Substitutions in a helical minibinder against a Stegomyia putative secreted protein

The target was a putative secreted protein from Stegomyia: MLTYAVIGLVTMTVFTTVTGSNYYVPRTKRNWTEAVERCDCYGMQLAVVDTAEKHDAVAQAIKSSAIFSQWWTDVWIGASDILEEGVFRWQSTGETLNYTNWKAGQPNNYDGEEHCVHLQYISMVGFKWNDDQCSKKKYFICEKVCQSTQIVNNELGERRIRY

The starting design was an 82-residue minibinder: MEELKRELRRALDELKFWKQDLVMYRGLLARVRNNDGIDPDDKREIMDSIRKEMATTERRIVRVKRYIVELRRRIAEARAAQ

Predicted complex (target, then binder):
């Protein structure tokens, strides 16, 4: 009994330590729509960076990941203007952006194409938000889903499938 | 007229920011290219990312320059109508 509990605690600790991160940064590049789908498959969501605190946490997770380059790193996050050109929204919640950290001169719409949001790390600049064509392949970051967000994701996922 | 002038100032600011970015990207590209300490595959990927961003920035510069010309034309027409 005690041996099982100790093994169980060690197993839970190891699994919790390995799976305790709120973020997952896969070692593969996807276009934005594929990144949304991949995070959903993991039971997560493409990261919603709607506070300065979450921005710092996401930035730290990217810096700690295997894909980080101190020279240049691009990582998709969960906002786009796909539903309405020029109006950026979080895909999982449908909310328009409140907190932002745009690079100067961004976002822009001179080419009229669908744009998706990524964090861009550039040496000597740090992390800023940029927009780019949603079809481009970039690394991406998934975040854990809470119960209420999980319900919203199911509704948004069903609507997204019905494109 | 005031809306046209506001748009022109915004477009000129954007042009300035993108020109500055392009200069910075060119410098970064050269620094990466000349750094023999970067793994060759990583170097290629980093340089490709920088080049793609430079190409996007160059397209934005071309388009905003066209928009600036049009805004100046419309401002001149509005002044002539006053």
């Amino acid at each position: 009994m005690l041996t099982y509990a100790v093994i169980g605690l060690v197993t839970m600790t190891v699994f919790t330590t390995v799976t305790g991160s709120n973020y997952y940064v896969p070692r593969t590049k996807r276009n934005w729509t594929e990144a949304v789908e991949r995070c959903d498959c993991y039971g997560m969501q493409l990261a919603v960076v709607d506070t300065a605190e979450k921005h710092d946490a996401v930035a730290q997770a990217i810096k700690s990941s295997a894909i980080f380059s101190q020279w240049w790193t691009d990582v998709w996050i969960g906002a786009s203007d796909i539903l309405e050109e020029g109006v950026f929204r979080w895909q999982s919640t449908g909310e328009t952006l409140n907190y932002t950290n745009w690079k100067a001169g961004q976002p822009n719409n001179y080419d009229g194409e669908e744009h998706c949001v990524h964090l861009q790390y550039i040496s000597m600049v740090g992390f800023k938000w940029n927009d780019d064509q949603c079809s481009k392949k970039k690394y991406f970051i998934c975040e854990k889903v809470c119960q209420s967000t999980q319900i919203v994701n199911n509704e948004l996922g069903e609507r997204r499938i019905r494109y | 007229m005031e809306e046209l002038k506001r748009e022109l100032r915004r477009a000129l600011d954007e042009l300035k920011f993108w020109k500055q970015d392009l200069v910075m990207y060119r410098g970064l590209l050269a620094r990466v290219r000349n750094n023999d300490g970067i793994d060759p595959d990583d170097k290629r990927e980093i340089m490709d990312s920088i080049r793609k961003e430079m190409a996007t920035t160059e397209r934005r510069i071309v388009r905003v320059k066209r928009y600036i010309v049009e805004l100046r034309r419309r401002i001149a027409e509005a002044r002539a109508a006053q």

The binder laid two helices across the site. At one end, the target's Trp71 and Trp72 met a largely hydrophobic cluster of binder side chains. The middle was polar, with target Lys103, Asn130, Asp131, Asp132 and Lys136, and at the other end a target loop presented Tyr110 and Asp111. All structures and binding effects described here came from prediction, not measurement.

Round 1. The starting design served as the running best for Glu53Phe. Binder Glu53, on helix 2, had packed against target Trp72, formed a salt bridge with Lys103 and hydrogen-bonded to Asn130, while lying near the like-charged Asp132. Predicted affinity stayed about level, and the substitution was not kept. The phenylalanine lay against Trp72, Asn130 and Asp132, and binder Tyr25 lost its hydrogen bond to target Lys103. Added packing and reduced repulsion may have offset the lost polar bonds.

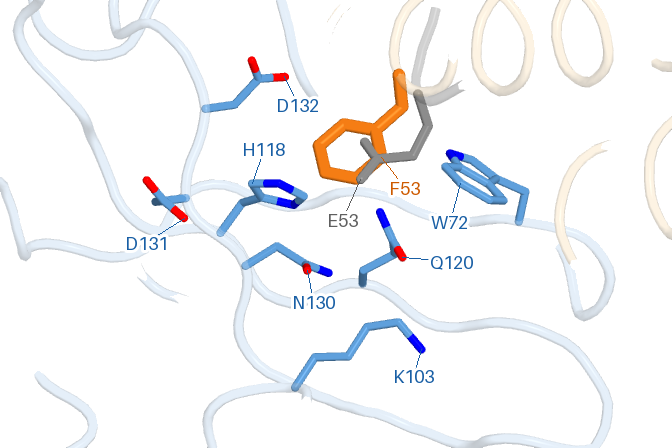
Glu53Phe near target Trp72, Lys103, Asn130 and Asp132, with the old side chain in gray, the new one in orange and target residues in blue. The close-ups each come from a single predicted structure, whose polar contacts are dashed; the discussion ignores those that don't recur across predictions.

Round 2. The binder was altered by Arg31Phe, at a helix 1 position that had only grazed target Trp71 and Met124. Its predicted grip loosened sharply. The variant could not be placed reliably on the target, and the arginine's marginal contacts did not explain so large a loss.

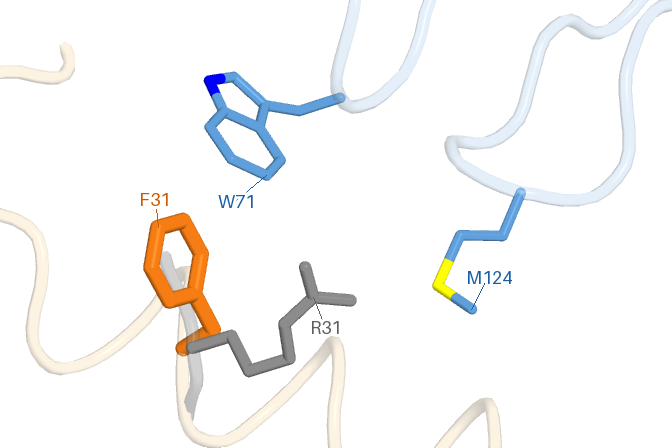
Arg31Phe beside target Trp71 and Met124.

Round 3. Arg63His replaced a helix 2 arginine that had rested against target Tyr110 and Asp111 and formed a salt bridge with the latter. Against the running best, the computed outcome was strongly negative for binding. No dependable binding mode emerged. Histidine, shorter and mostly uncharged, probably could not maintain the pairing with Asp111.

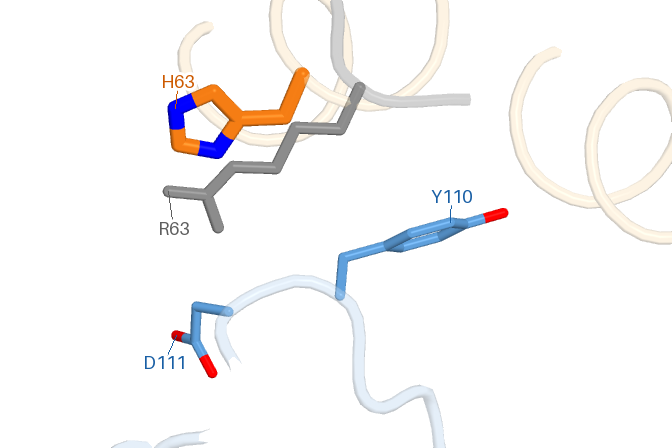
Arg63His beside target Tyr110 and Asp111.

Round 4. Ile50Met changed a helix 2 residue that had packed against target Trp72. The variant showed a large loss of predicted affinity, and its position on the target was uncertain. Both side chains are hydrophobic, so the compact, branched shape of isoleucine may have fitted the tryptophan better than a longer, more flexible one.

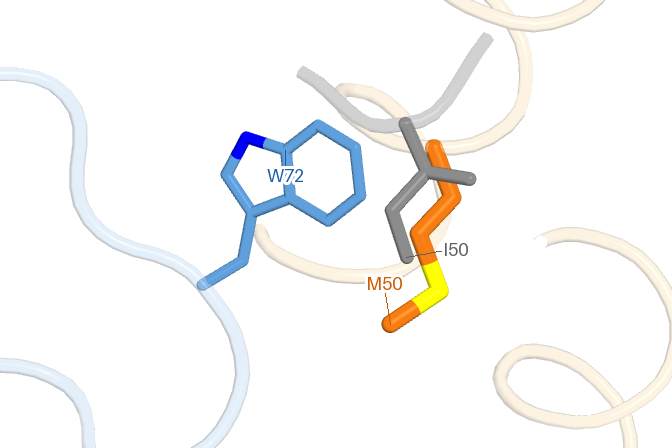
Ile50Met beside target Trp72.

Round 5. Leu28Tyr put an aromatic ring on helix 1, where leucine had touched both Trp71 and Trp72 of the target. The modelled grip became far weaker. There was no trustworthy complex to inspect, but a rigid phenol ring may have been too bulky for the space beside the tryptophans.

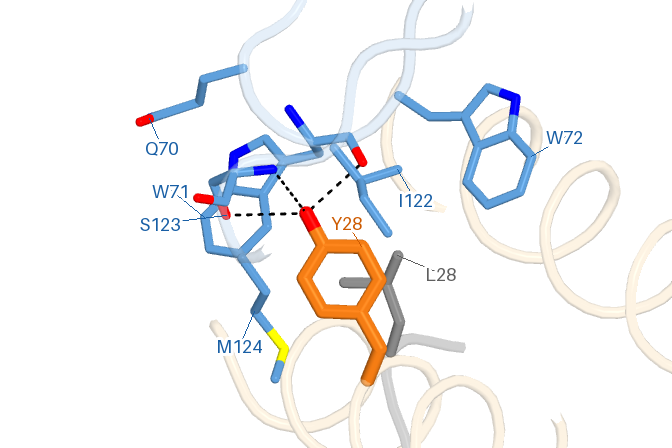
Leu28Tyr among target Trp71, Trp72, Ile122 and Met124.

Round 6. Val64Ile added a carbon to a helix 2 side chain that had leaned on target Tyr110. The computed outcome was flat for binding, and the starting design remained the running best. Isoleucine met the same ring, suggesting that valine already supplied the useful packing.

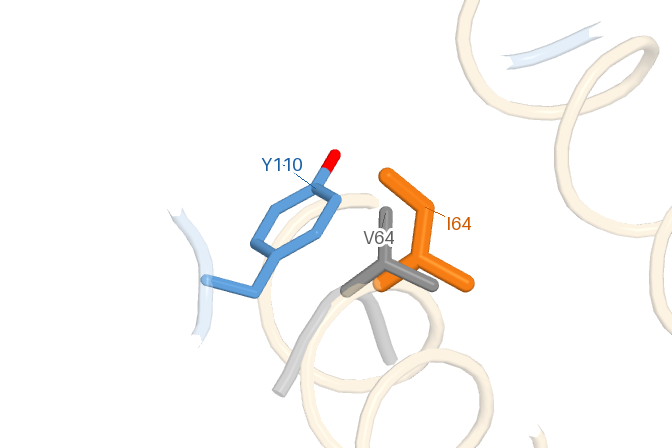
Val64Ile beside target Tyr110.

Round 7. Trp18Tyr exchanged aromatic residues on helix 1, where tryptophan had lain against target Asn108 and Tyr110. Predicted affinity rose, and the variant became the running best. In place of that packing, tyrosine hydrogen-bonded to the backbone of target Gly105, while binder Thr56 gained a hydrogen bond to target Lys136. A smaller ring tipped with a hydroxyl may have suited the loop's exposed backbone better.

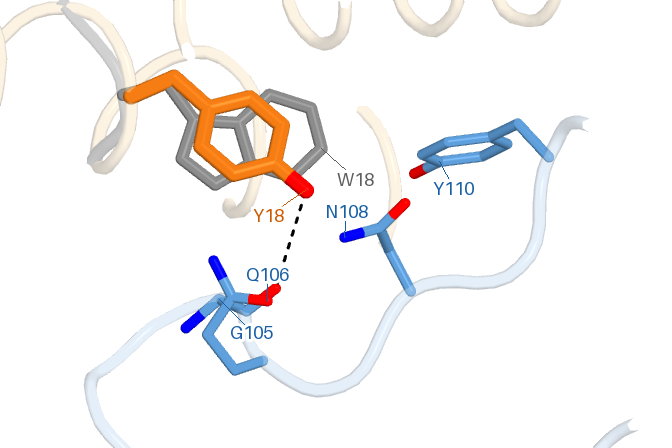
Trp18Tyr near target Gly105, Asn108 and Tyr110.

Round 8. The binder, now carrying Tyr18, was altered by Ser49Trp on helix 2, where serine had sat against target Trp72. Its predicted grip loosened greatly, and serine was retained. No convincing bound arrangement was found, plausibly because the large indole crowded a spot where the helix ran close to the target.

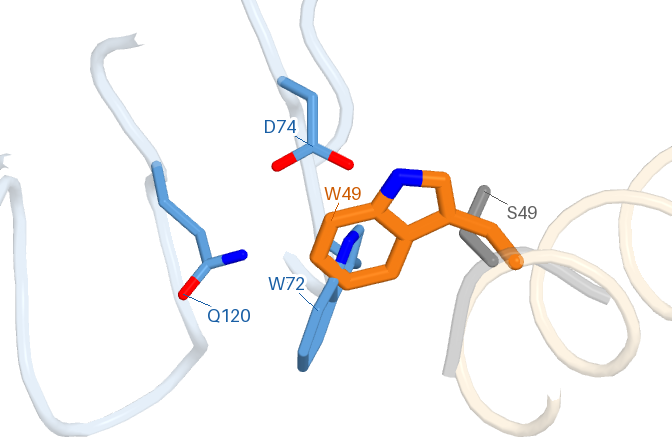
Ser49Trp laid onto the earlier design's pose, with target Trp72, Asp74 and Gln120.

Round 9. Glu14Ser shortened a helix 1 residue that had touched target Gly105 and Tyr110 and hydrogen-bonded to the latter. The computed outcome was positive for binding, so Ser14 joined Tyr18 in the running best. Serine preserved the Tyr110 interactions and added a hydrogen bond to the Gly105 backbone. Binder Phe17 also settled against Gly105, although binder Arg60 lost contact with target Gln106 and Asn108. The small polar side chain probably let the loop nestle closer to helix 1.

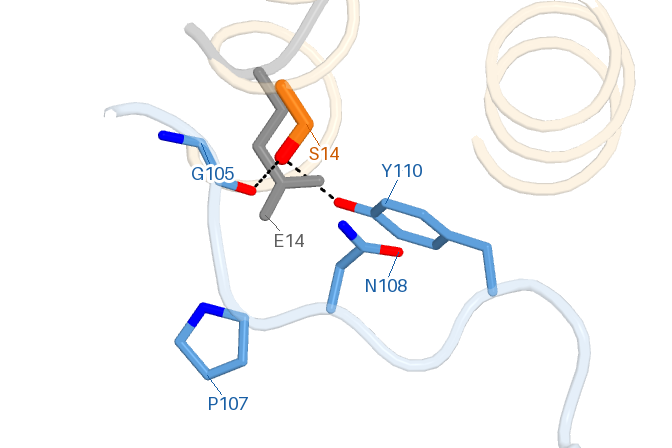
Glu14Ser near target Gly105, Pro107, Asn108 and Tyr110.

Round 10. Arg31Asp reversed the charge of the helix 1 residue that had skimmed target Trp71 and Met124. Predicted affinity was at parity, and the running best stood. Aspartate made no lasting contact, while binder Met24 picked up target Val125 and binder Leu28 lost target Trp71. The positive charge thus seemed dispensable, hinting that the loss in round 2 came from adding phenylalanine rather than removing arginine.

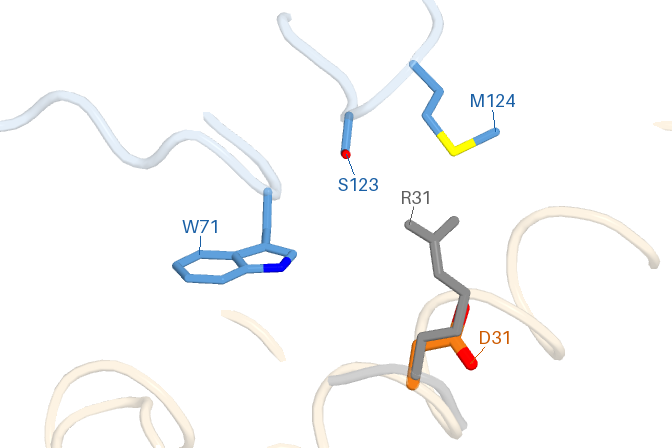
Arg31Asp near target Trp71, Ser123 and Met124.

Round 11. Lys16Ala trimmed a helix 1 residue that had made no consistent contact with the target. The modelled grip stayed much as it was, and the substitution was set aside. Alanine did not engage the target either, as would be expected outside the binding face.

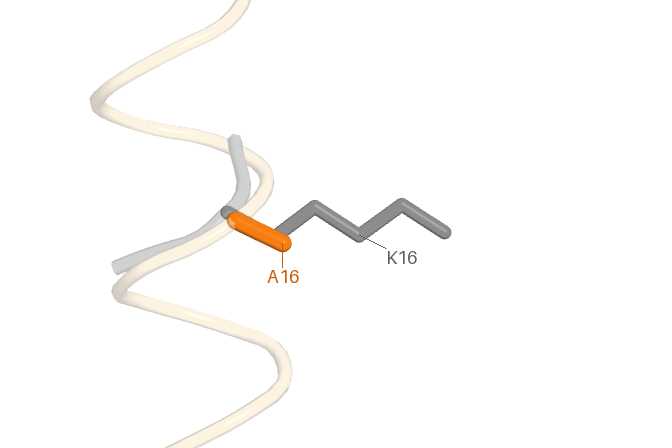
Lys16Ala, with no target residue near enough to be drawn.

Round 12. Lys52Asp reversed a charge on helix 2, where lysine had lacked a stable partner on the target. The computed outcome favored binding, and this variant became the running best. Aspartate formed a salt bridge with target Lys136. That pairing apparently outweighed both its nearness to target Asp132 and the loss of the bridge between binder Asp21 and target Lys103.

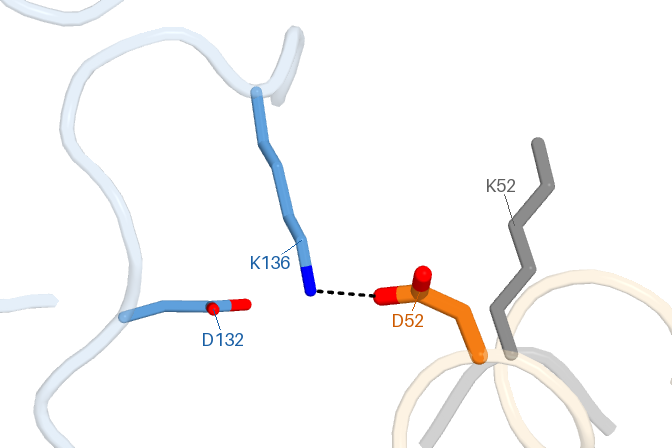
Lys52Asp near target Asp132 and Lys136.

Round 13. Ser49Ala removed the hydroxyl from the helix 2 serine lying against target Trp72. Predicted affinity was essentially unchanged, so serine stayed. Alanine packed against the same tryptophan. Together with round 8, this suggested that small size mattered here more than polarity.

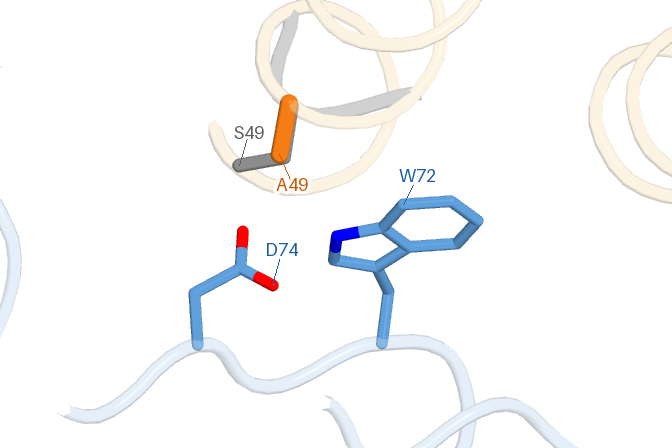
Ser49Ala beside target Trp72 and Asp74.

Round 14. The binder was altered by Asp21Gly on helix 1, where aspartate by now only brushed target Lys103. Its predicted grip held steady, and the running best was retained. Glycine had no persistent contact, and binder Arg60 lost a hydrogen bond to target Asn130. The aspartate probably contributed little in this background.

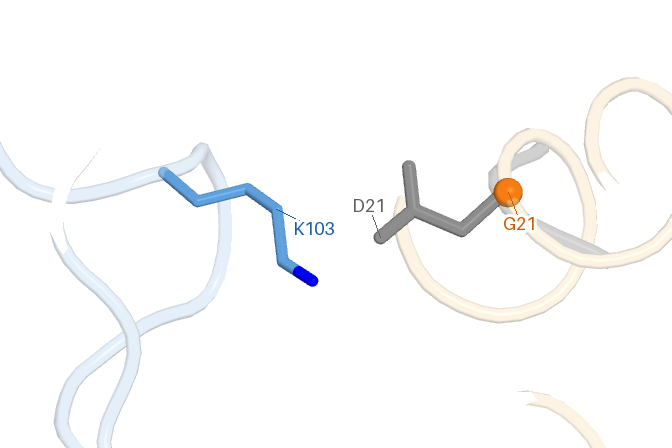
Asp21Gly near target Lys103.

Round 15. Leu28Val shortened the helix 1 leucine seated against target Trp71 and Trp72. The computed outcome was neutral for binding, and leucine stayed. Valine only just reached those rings and Ile122. Binder Met24 and Tyr25 gained packing against target Val125 and Ile122, respectively, while binder Ser49 lost its contact with Trp72 and Arg60 its hydrogen bond to Asn130. Neighbors seemed able to compensate for a smaller residue here, though not for the bulkier tyrosine.

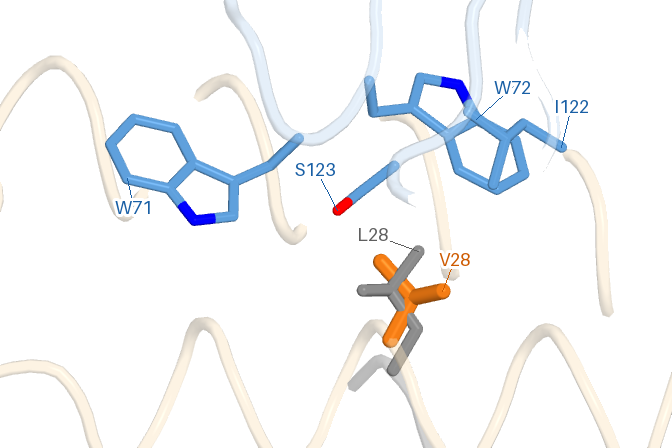
Leu28Val among target Trp71, Trp72 and Ile122.

Round 16. Ile46Arg placed a long, charged side chain on helix 2, where isoleucine had touched target Ser69 and Trp71. The variant roughly matched the running best in predicted affinity and was not carried forward. Arginine hydrogen-bonded to the backbone of target Ile67 and Trp72 and lay against Ser69 and Trp72. Binder Asp21 regained its bridge to target Lys103 and binder Leu28 reached target Ile122, but binder Glu53 lost a hydrogen bond to target Gln120. The new bonds may only have repaid the lost contacts and the cost of partly burying a charge.

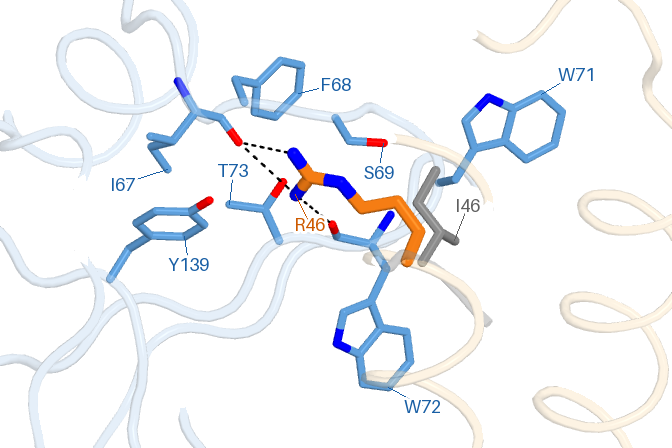
Ile46Arg among target Ile67, Ser69, Trp71 and Trp72.

The best design overall combined Trp18Tyr, Glu14Ser and Lys52Asp, and was predicted to bind far better than the start. Its sequence was: MEELKRELRRALDSLKFYKQDLVMYRGLLARVRNNDGIDPDDKREIMDSIRDEMATTERRIVRVKRYIVELRRRIAEARAAQ

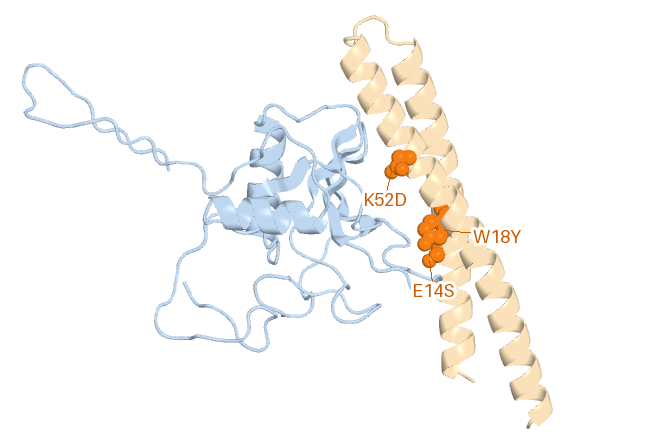
The final complex, with the target in pale blue, the binder in pale orange and the side chains that differ from the start as orange spheres.

The predictions favored a closely fitted, largely hydrophobic surface against target Trp71 and Trp72, supplied by binder Tyr25, Leu28, Val32, Ile38, Ile46 and Ile50, with a small residue at position 49. In the polar middle they favored complementary charges, pairing binder Glu53, Asp52 and Arg60 with target Lys103, Lys136 and Asp131, respectively, although position 53 also accepted phenylalanine.

At the far loop, binder Arg63, Val64 and Tyr67 covered target Tyr110, and Arg63 paired with Asp111. Serine at binder position 14 and tyrosine at 18 were preferred to their larger predecessors. Their hydrogen bonds did not persist in the final model, so reduced bulk may have mattered as much as their hydroxyls. The changes to avoid, by these predictions, were large aromatic rings at binder positions 28, 31 and 49, methionine in place of Ile50, and histidine in place of Arg63.